# Side-chain choices in a minibinder against adenylate kinase

The target is adenylate kinase from *Prochlorococcus marinus*.

Target sequence: MKQRLLFLGPPGAGKGTQAERLCAAHELMHLSTGDLLRTEVGAKTPLGQEAAAVMNRGELVSDELVLAIVENQLKNQNGGWLLDGFPRTLIQAKALEPLLEELKQPIEAVVLLELNDAVLIERLISRGRSDDNESVIRNRLEVYREKTAPLIDHYRQQGLLQTVEAHGSIESIAISIEKSLC

Starting binder sequence: QSFEEMYFSNSAEVQAAFYHGFITLEDVKEGKKSRKKAIKIIKALIRALEELRKSVIDLEDADDTDKLIREYEKALKELQ

In silico complex, binder last:
């Protein structure tokens, strides 16, 4: 099975559930930017201290700092991994890829979890935030689709993209993901 | 109005809430902060995140904010 993965998909498609399941089943390191930040900050590394200072000032942690943290995590390990939640944009992907190539750990597959918009909107409404009506959710989803289309096209052109229909049970979708990675 | 500024500021404010919540919980583990003080801080962070959530336009930022709220709600149960 391919061992260096990126998961893409809108909130509501079950991406986190499938990522956790796959990482557990195949001993992949689940890389989320939130967890990496906690690790660096908690260990008081130079990168963690820089990130803490930035966040404490009410500023955004830069993509460069996120990439440095990702590099630090991957630098001295040979295991497989799954990136979840970063990159989210084409600009971020183009910044990440030279770093991974230098580490000799390029992405081997990009799994795109897809559901049609009607199903996604229904799930996002049922999540229960009182200020989330259908109109608000539809607009957010349209922006998401426009933002991620060039990122998806980028990986398709590289021959890395595996589109998985996120219909059905957690188990049936997990089987489809595993088939796409063989 | 600075709706897009609120969007980027909301993300920075979400990151600040992430940092302060993480440090608060670490301080409890290390004996540097009482559970009572931590409960008060985490409740305030949840309220701030719920207010910030009302103006979030980006689908993924809204989801990140919701995840953080759920993490802090879980932390409250463990502290109480």
């Amino acid at each position: 099975m391919k061992q260096r993965l990126l998961f893409l998909g809108p909130p509501g498609a079950g991406k986190g559930t499938q990522a956790e399941r796959l990482c557990a089943a195949h001993e992949l390191m689940h890389l989320s930017t939130g967890d990496l930040l906690r690790t660096e900050v908690g260990a008081k590394t130079p990168l963690g201290q820089e990130a803490a200072a930035v966040m404490n000032r009410g500023e955004l942690v830069s993509d460069e700092l996120v990439l440095a943290i990702v590099e630090n995590q991957l630098k001295n390990q040979n295991g497989g991994w799954l990136l979840d939640g970063f990159p989210r944009t084409l600009i971020q992907a183009k910044a990440l890829e030279p770093l991974l190539e230098e580490l000799k750990q390029p992405i081997e597959a990009v799994v795109l979890l897809e559901l049609n918009d009607a199903v996604l909107i229904e799930r996002l409404i049922s999540r229960g935030r009182s200020d989330d009506n259908e109109s608000v959710i539809r607009n957010r989803l349209e922006v998401y689709r426009e933002k991620t289309a060039p990122l998806i096209d980028h990986y398709r052109q590289q021959g890395l993209l595996q589109t998985v229909e996120a219909h059905g049970s957690i188990e049936s979708i997990a089987i489809s993901i595993e088939k796409s990675l063989c | 109005q600075s709706f897009e500024e609120m969007y980027f500021s909301n993300s920075a404010e979400v990151q600040a809430a992430f940092y302060h919540g993480f440090i608060t919980l670490e301080d409890v583990k290390e004996g540097k902060k009482s559970r009572k003080k931590a409960i008060k801080i985490i409740k305030a962070l949840i309220r701030a995140l719920e207010e910030l959530r009302k103006s979030v336009i980006d689908l993924e930022d809204a989801d990140d904010t919701d995840k953080l709220i759920r993490e802090y709600e879980k932390a409250l149960k463990e502290l109480q």

All structures and changes in binding described here are a prediction model's estimates, presumably reasonable but never measured.

## The first helix and the region around target Arg140

Step 1 makes the binder mutations Y19F/I57K, and computed binding stays about level. In helix 1, Phe19 keeps the tyrosine's packing against target Val41, Ala52, Met55 and Asn56, suggesting that the hydroxyl matters little here. Loop residue 57 only grazes the target as either isoleucine or lysine. The starting design remains the reference, the best design so far, on which each step builds.

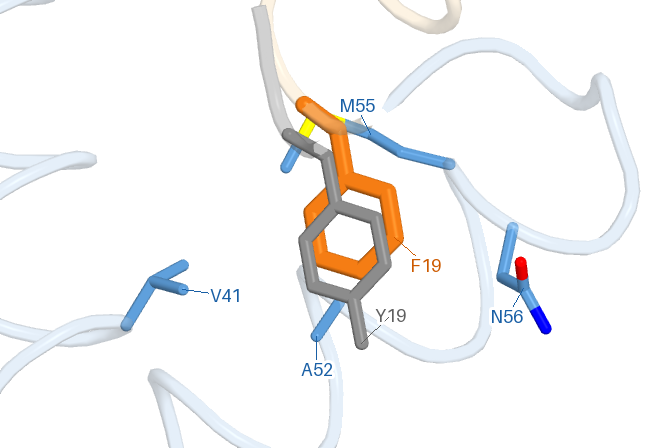
Y19F beside target Val41, Ala52, Met55 and Asn56, with the old side chain gray, the new one orange and target residues blue. Each close-up shows one of several predicted models, with close polar atoms joined by dashes; the discussion ignores those that don't recur across predictions.

Step 2 introduces A16S/R53Y, and computed binding goes up. In helix 2, Arg53 forms a salt bridge with target Asp132 but lies near the like charges of target Arg129 and Arg140. Tyr53 packs among these residues and hydrogen-bonds to Asp132 and Arg140, plausibly relieving repulsion while keeping polar contact. Binder residue 16 stays at the margin of target Met55, though its share cannot be separated. Both mutations enter the reference.

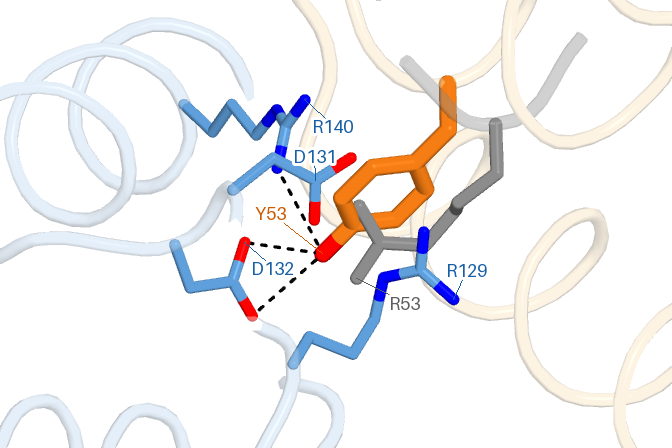
R53Y among target Arg129, Asp131, Asp132 and Arg140.

With F22K/L59Y in step 3, computed binding falls sharply. Lys22 gives up the phenylalanine's packing on target Val41 and Gly42 and brings a positive charge near target Arg38. In helix 3, Tyr59 occupies the leucine's site among target Pro11, Leu124, Arg140 and Leu141 and adds contacts, but the binder shifts. Repulsion, extra bulk or both may be responsible, and neither mutation is kept.

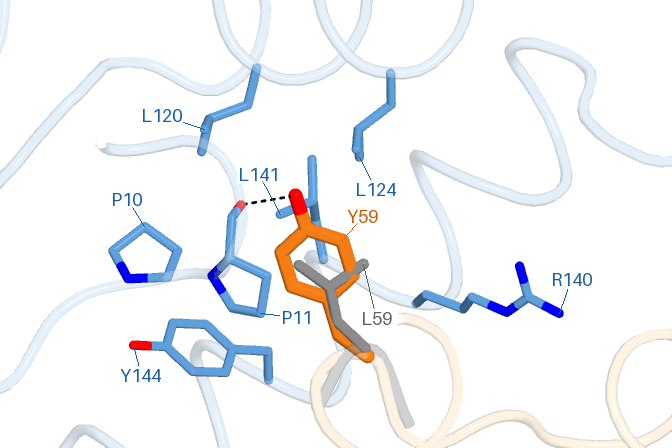
L59Y amid target Pro10, Pro11, Leu124, Arg140, Leu141 and Tyr144.

Step 4, Y53R/I57K, sends computed binding far down. The binder takes a different pose in which neither new residue holds a steady contact, so the tyrosine's hydrogen bonds to target Asp132 and Arg140 are gone. Added positive charge probably suits this arginine-rich surface poorly. The reference stands.

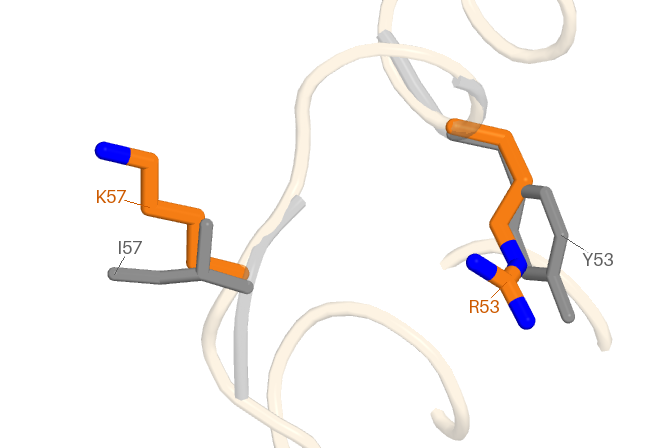
Y53R/I57K, with the old binder superimposed on the new pose.

Step 5 tests S11L/I57Q, and computed binding rises. Ser11 only brushes target Leu60, whereas Leu11 packs against it, a pairing that can bury nonpolar surface. Gln57 remains peripheral, near target Arg140 and Val143. Elsewhere, binder Tyr19 regains contact with target Val41. The leucine is the likelier contributor, but it is not tested alone, and both mutations are carried forward.

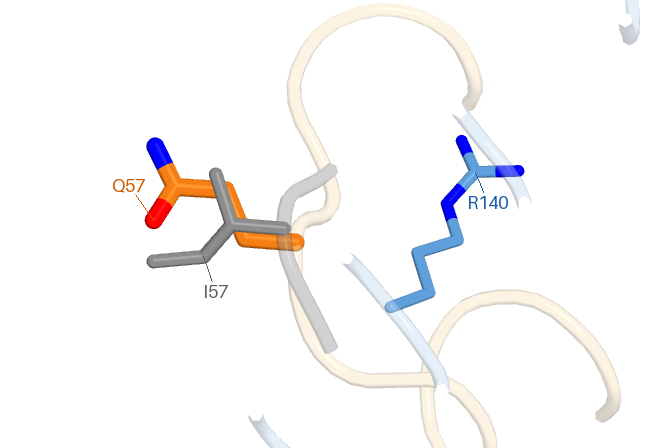
I57Q next to target Arg140.

## The acidic third helix and the patch around target Met55

Under Q15Y/E60V/D66Q in step 6, computed binding drops steeply. In the reference, binder Gln15 hydrogen-bonds to the backbone of target Val61. Binder Glu60 forms salt bridges with target Arg88 and Lys147, as binder Asp66 does with target Arg129. The mutations remove that amide and those charges together. The variant cannot be placed reliably on the target, so its contacts are unknown, and it is discarded.

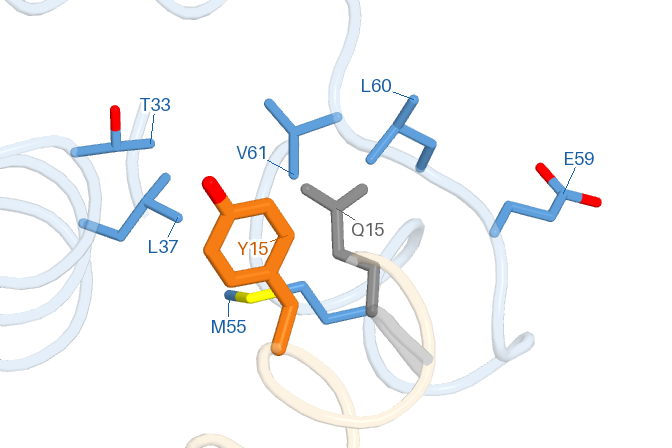
Q15Y with target Leu37, Met55, Leu60 and Val61.

Step 7 combines L11S/A12Y/S16A, and computed binding goes down a long way. Ser11 largely surrenders the packing on target Leu60, and Ala16 lacks the hydrogen bond that Ser16 now makes to the backbone of target Met55. Tyr12 still meets target Leu60 but loses the alanine's contact with target Glu59, perhaps because a large ring fits poorly there. The reference keeps Leu11, Ala12 and Ser16.

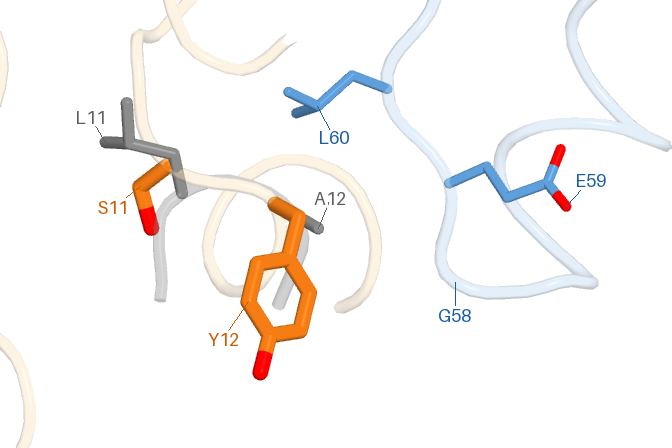
A12Y/L11S near target Gly58, Glu59 and Leu60.

F22W/I69W, in step 8, leaves computed binding essentially unchanged. Trp22 still lies against target Arg38 and Val41, though no longer Gly42, and Trp69 in helix 3 rests on target Arg129 as the isoleucine does. The larger rings find no new partners and are not adopted.

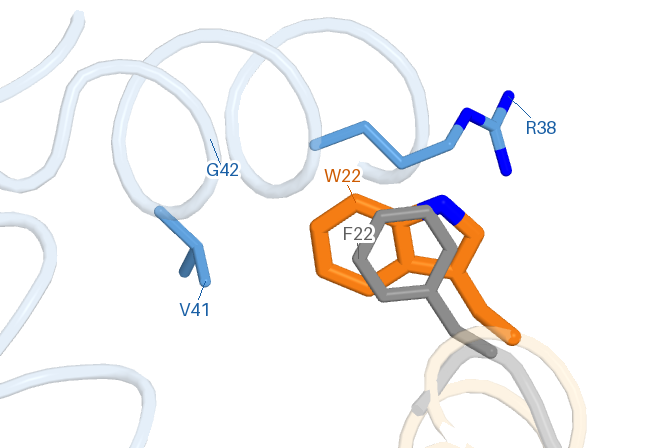
F22W beside target Arg38, Val41 and Gly42.

Step 9 applies Y19F/Q57K, and computed binding goes down. Phe19 loses contact with target Val41, Lys57 sits loosely near target Arg140, and binder Asp63 loses its salt bridge to target Arg127. The same residues are tolerated in step 1, where that bridge also disappears, so their effect seems to depend on the design they enter. The reference is retained.

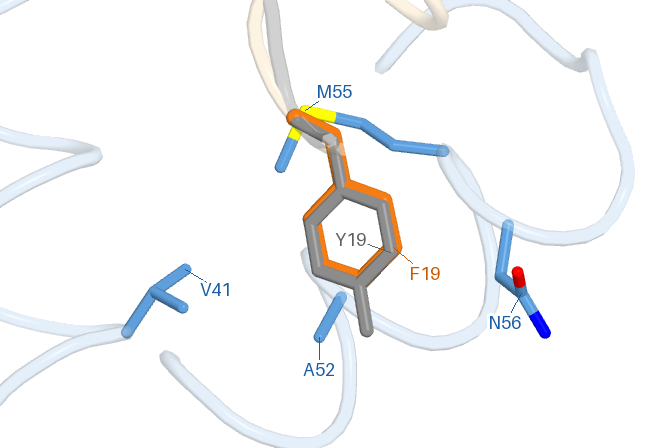
Y19F with target Val41, Ala52, Met55 and Asn56.

In step 10, Q15Y/F22Y lowers computed binding. Tyr15 reaches target Leu37 but loses the glutamine's packing on target Leu60 and its hydrogen bond to target Val61. Tyr22 holds on to target Val41 alone. A rigid ring at binder position 15 may be unable to present a polar group where the flexible amide does. Both mutations are dropped.

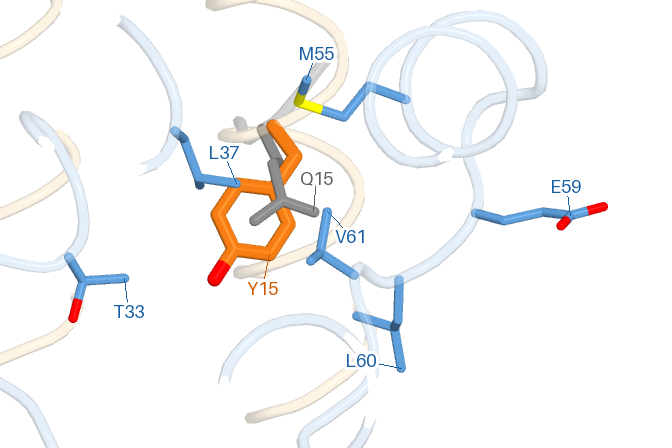
Q15Y among target Leu37, Met55, Leu60 and Val61.

Step 11 alters helix 3 with L59E/I69Q/E71Y, and computed binding holds roughly steady. Glu59 keeps most of the leucine's packing and adds salt bridges to target Arg127 and Arg140. Gln69 trades packing on target Arg129 for a hydrogen bond, while Tyr71 forfeits the salt bridge to target Arg38. Gains and losses may cancel, and the reference does not change.

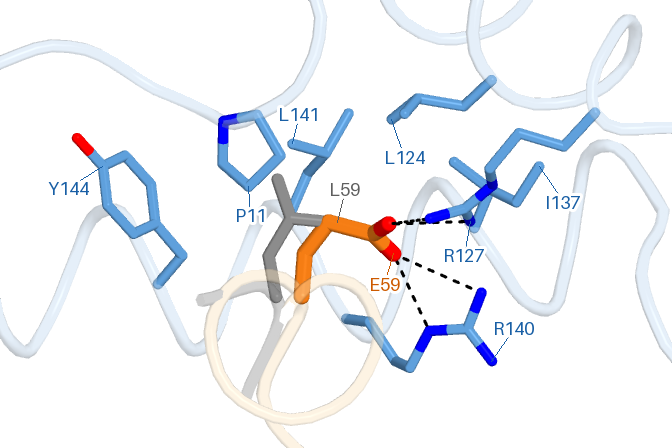
L59E surrounded by target Pro11, Leu124, Arg127, Arg140 and Leu141.

After Q15E/D64P in step 12, computed binding is far lower. Glu15 still hydrogen-bonds to the backbone of target Val61, but it leaves target Leu60 and puts a charge among nonpolar side chains. Pro64 removes the aspartate's salt bridge to target Arg88 and, lacking a backbone NH, may disturb helix 3. Either could explain the loss, and neither is kept.

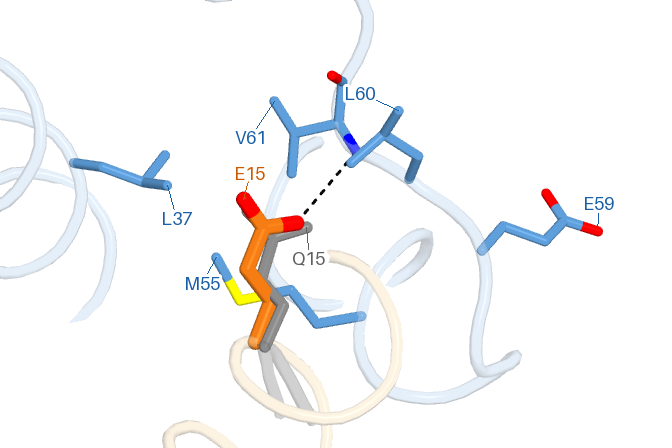
Q15E near target Met55, Glu59, Leu60 and Val61.

Step 13 makes Q15I/Y19H, and computed binding goes down heavily. Ile15 touches target Leu37 and Met55, but its side chain cannot hydrogen-bond to target Val61. The smaller His19 keeps target Ala52 and Met55 while losing Val41 and Asn56. Helix 1 appears to loosen its hold on adjacent turns, and the variant is set aside.

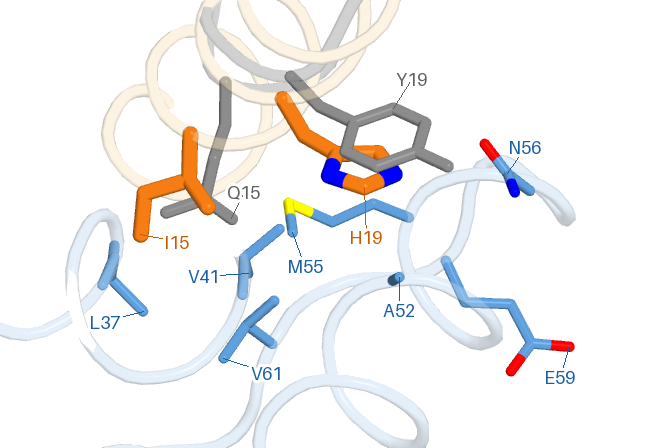
Q15I/Y19H with target Leu37, Val41, Ala52, Met55, Asn56 and Val61.

## The rim and the aromatic face of the first helix

With F8Y/S55E/Q57I in step 14, computed binding goes up slightly. Tyr8, like the phenylalanine, only skims target Leu60. Residue 55 in helix 2 has no steady partner in either form, and Ile57 stays at the fringe of target Arg140 and Val143. The contacts do not explain this small gain. The variant becomes the reference.

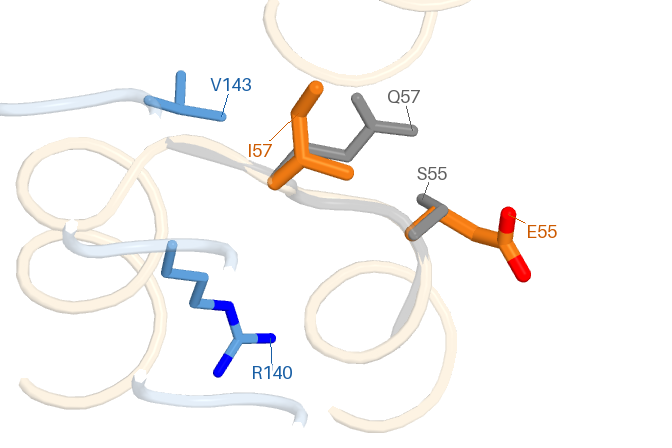
Q57I/S55E with target Arg140 and Val143.

Step 15 brings F18W/H20K, and computed binding declines. Trp18 keeps target Arg38 and Met55 but exchanges Leu37 for Val41, and Lys20 loses the histidine's faint contact with target Asn56. Binder Gln15 also comes away from target Leu60, so the larger ring may be unsettling its neighbours. The mutations are not retained.

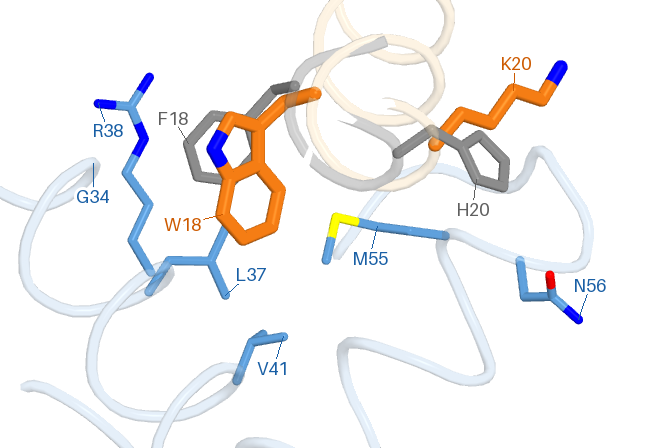
F18W/H20K near target Leu37, Arg38, Val41, Met55 and Asn56.

## The whole interface

The best design of the series comes from step 14. It differs from the start by F8Y/S11L/A16S/R53Y/S55E, and its computed binding is far higher.

Final binder sequence: QSFEEMYYSNLAEVQSAFYHGFITLEDVKEGKKSRKKAIKIIKALIRALEELYKEVIDLEDADDTDKLIREYEKALKELQ

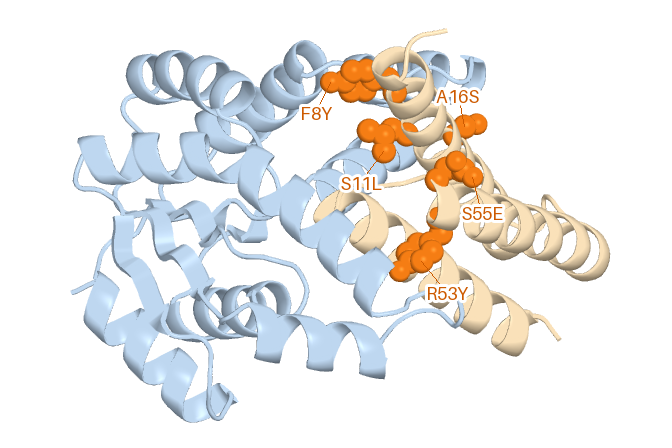
The final complex, with the target pale blue, the binder pale orange and side chains that differ from the start as orange spheres.

Because the mutations come in groups, preferences at single positions are inferences. On binder helix 1, the predictions favor a mostly nonpolar face: Leu11 and a small Ala12 against target Leu60, and aromatic Phe18, Tyr19 and Phe22 across the patch formed by target Leu37, Val41 and Met55. Within that face they favor Gln15, a neutral amide that reaches the backbone of target Val61. Every variant replacing it has lower computed binding.

On the target's basic surface, they favor neutral or acidic partners. Binder Tyr53 hydrogen-bonds to target Asp132 and Arg140, and binder Leu59 fills the site by target Pro11 and Leu141, where glutamate also seems tolerated. Binder Asp58, Glu60, Asp61 and Asp64 answer the charges of target Arg88 and Lys147, while binder Asp66 pairs with target Arg129.

The predictions argue against placing positive charge at binder positions 22 and 53, stripping acids from positions 60, 64 and 66, or enlarging the side chains at positions 12, 18 and 59.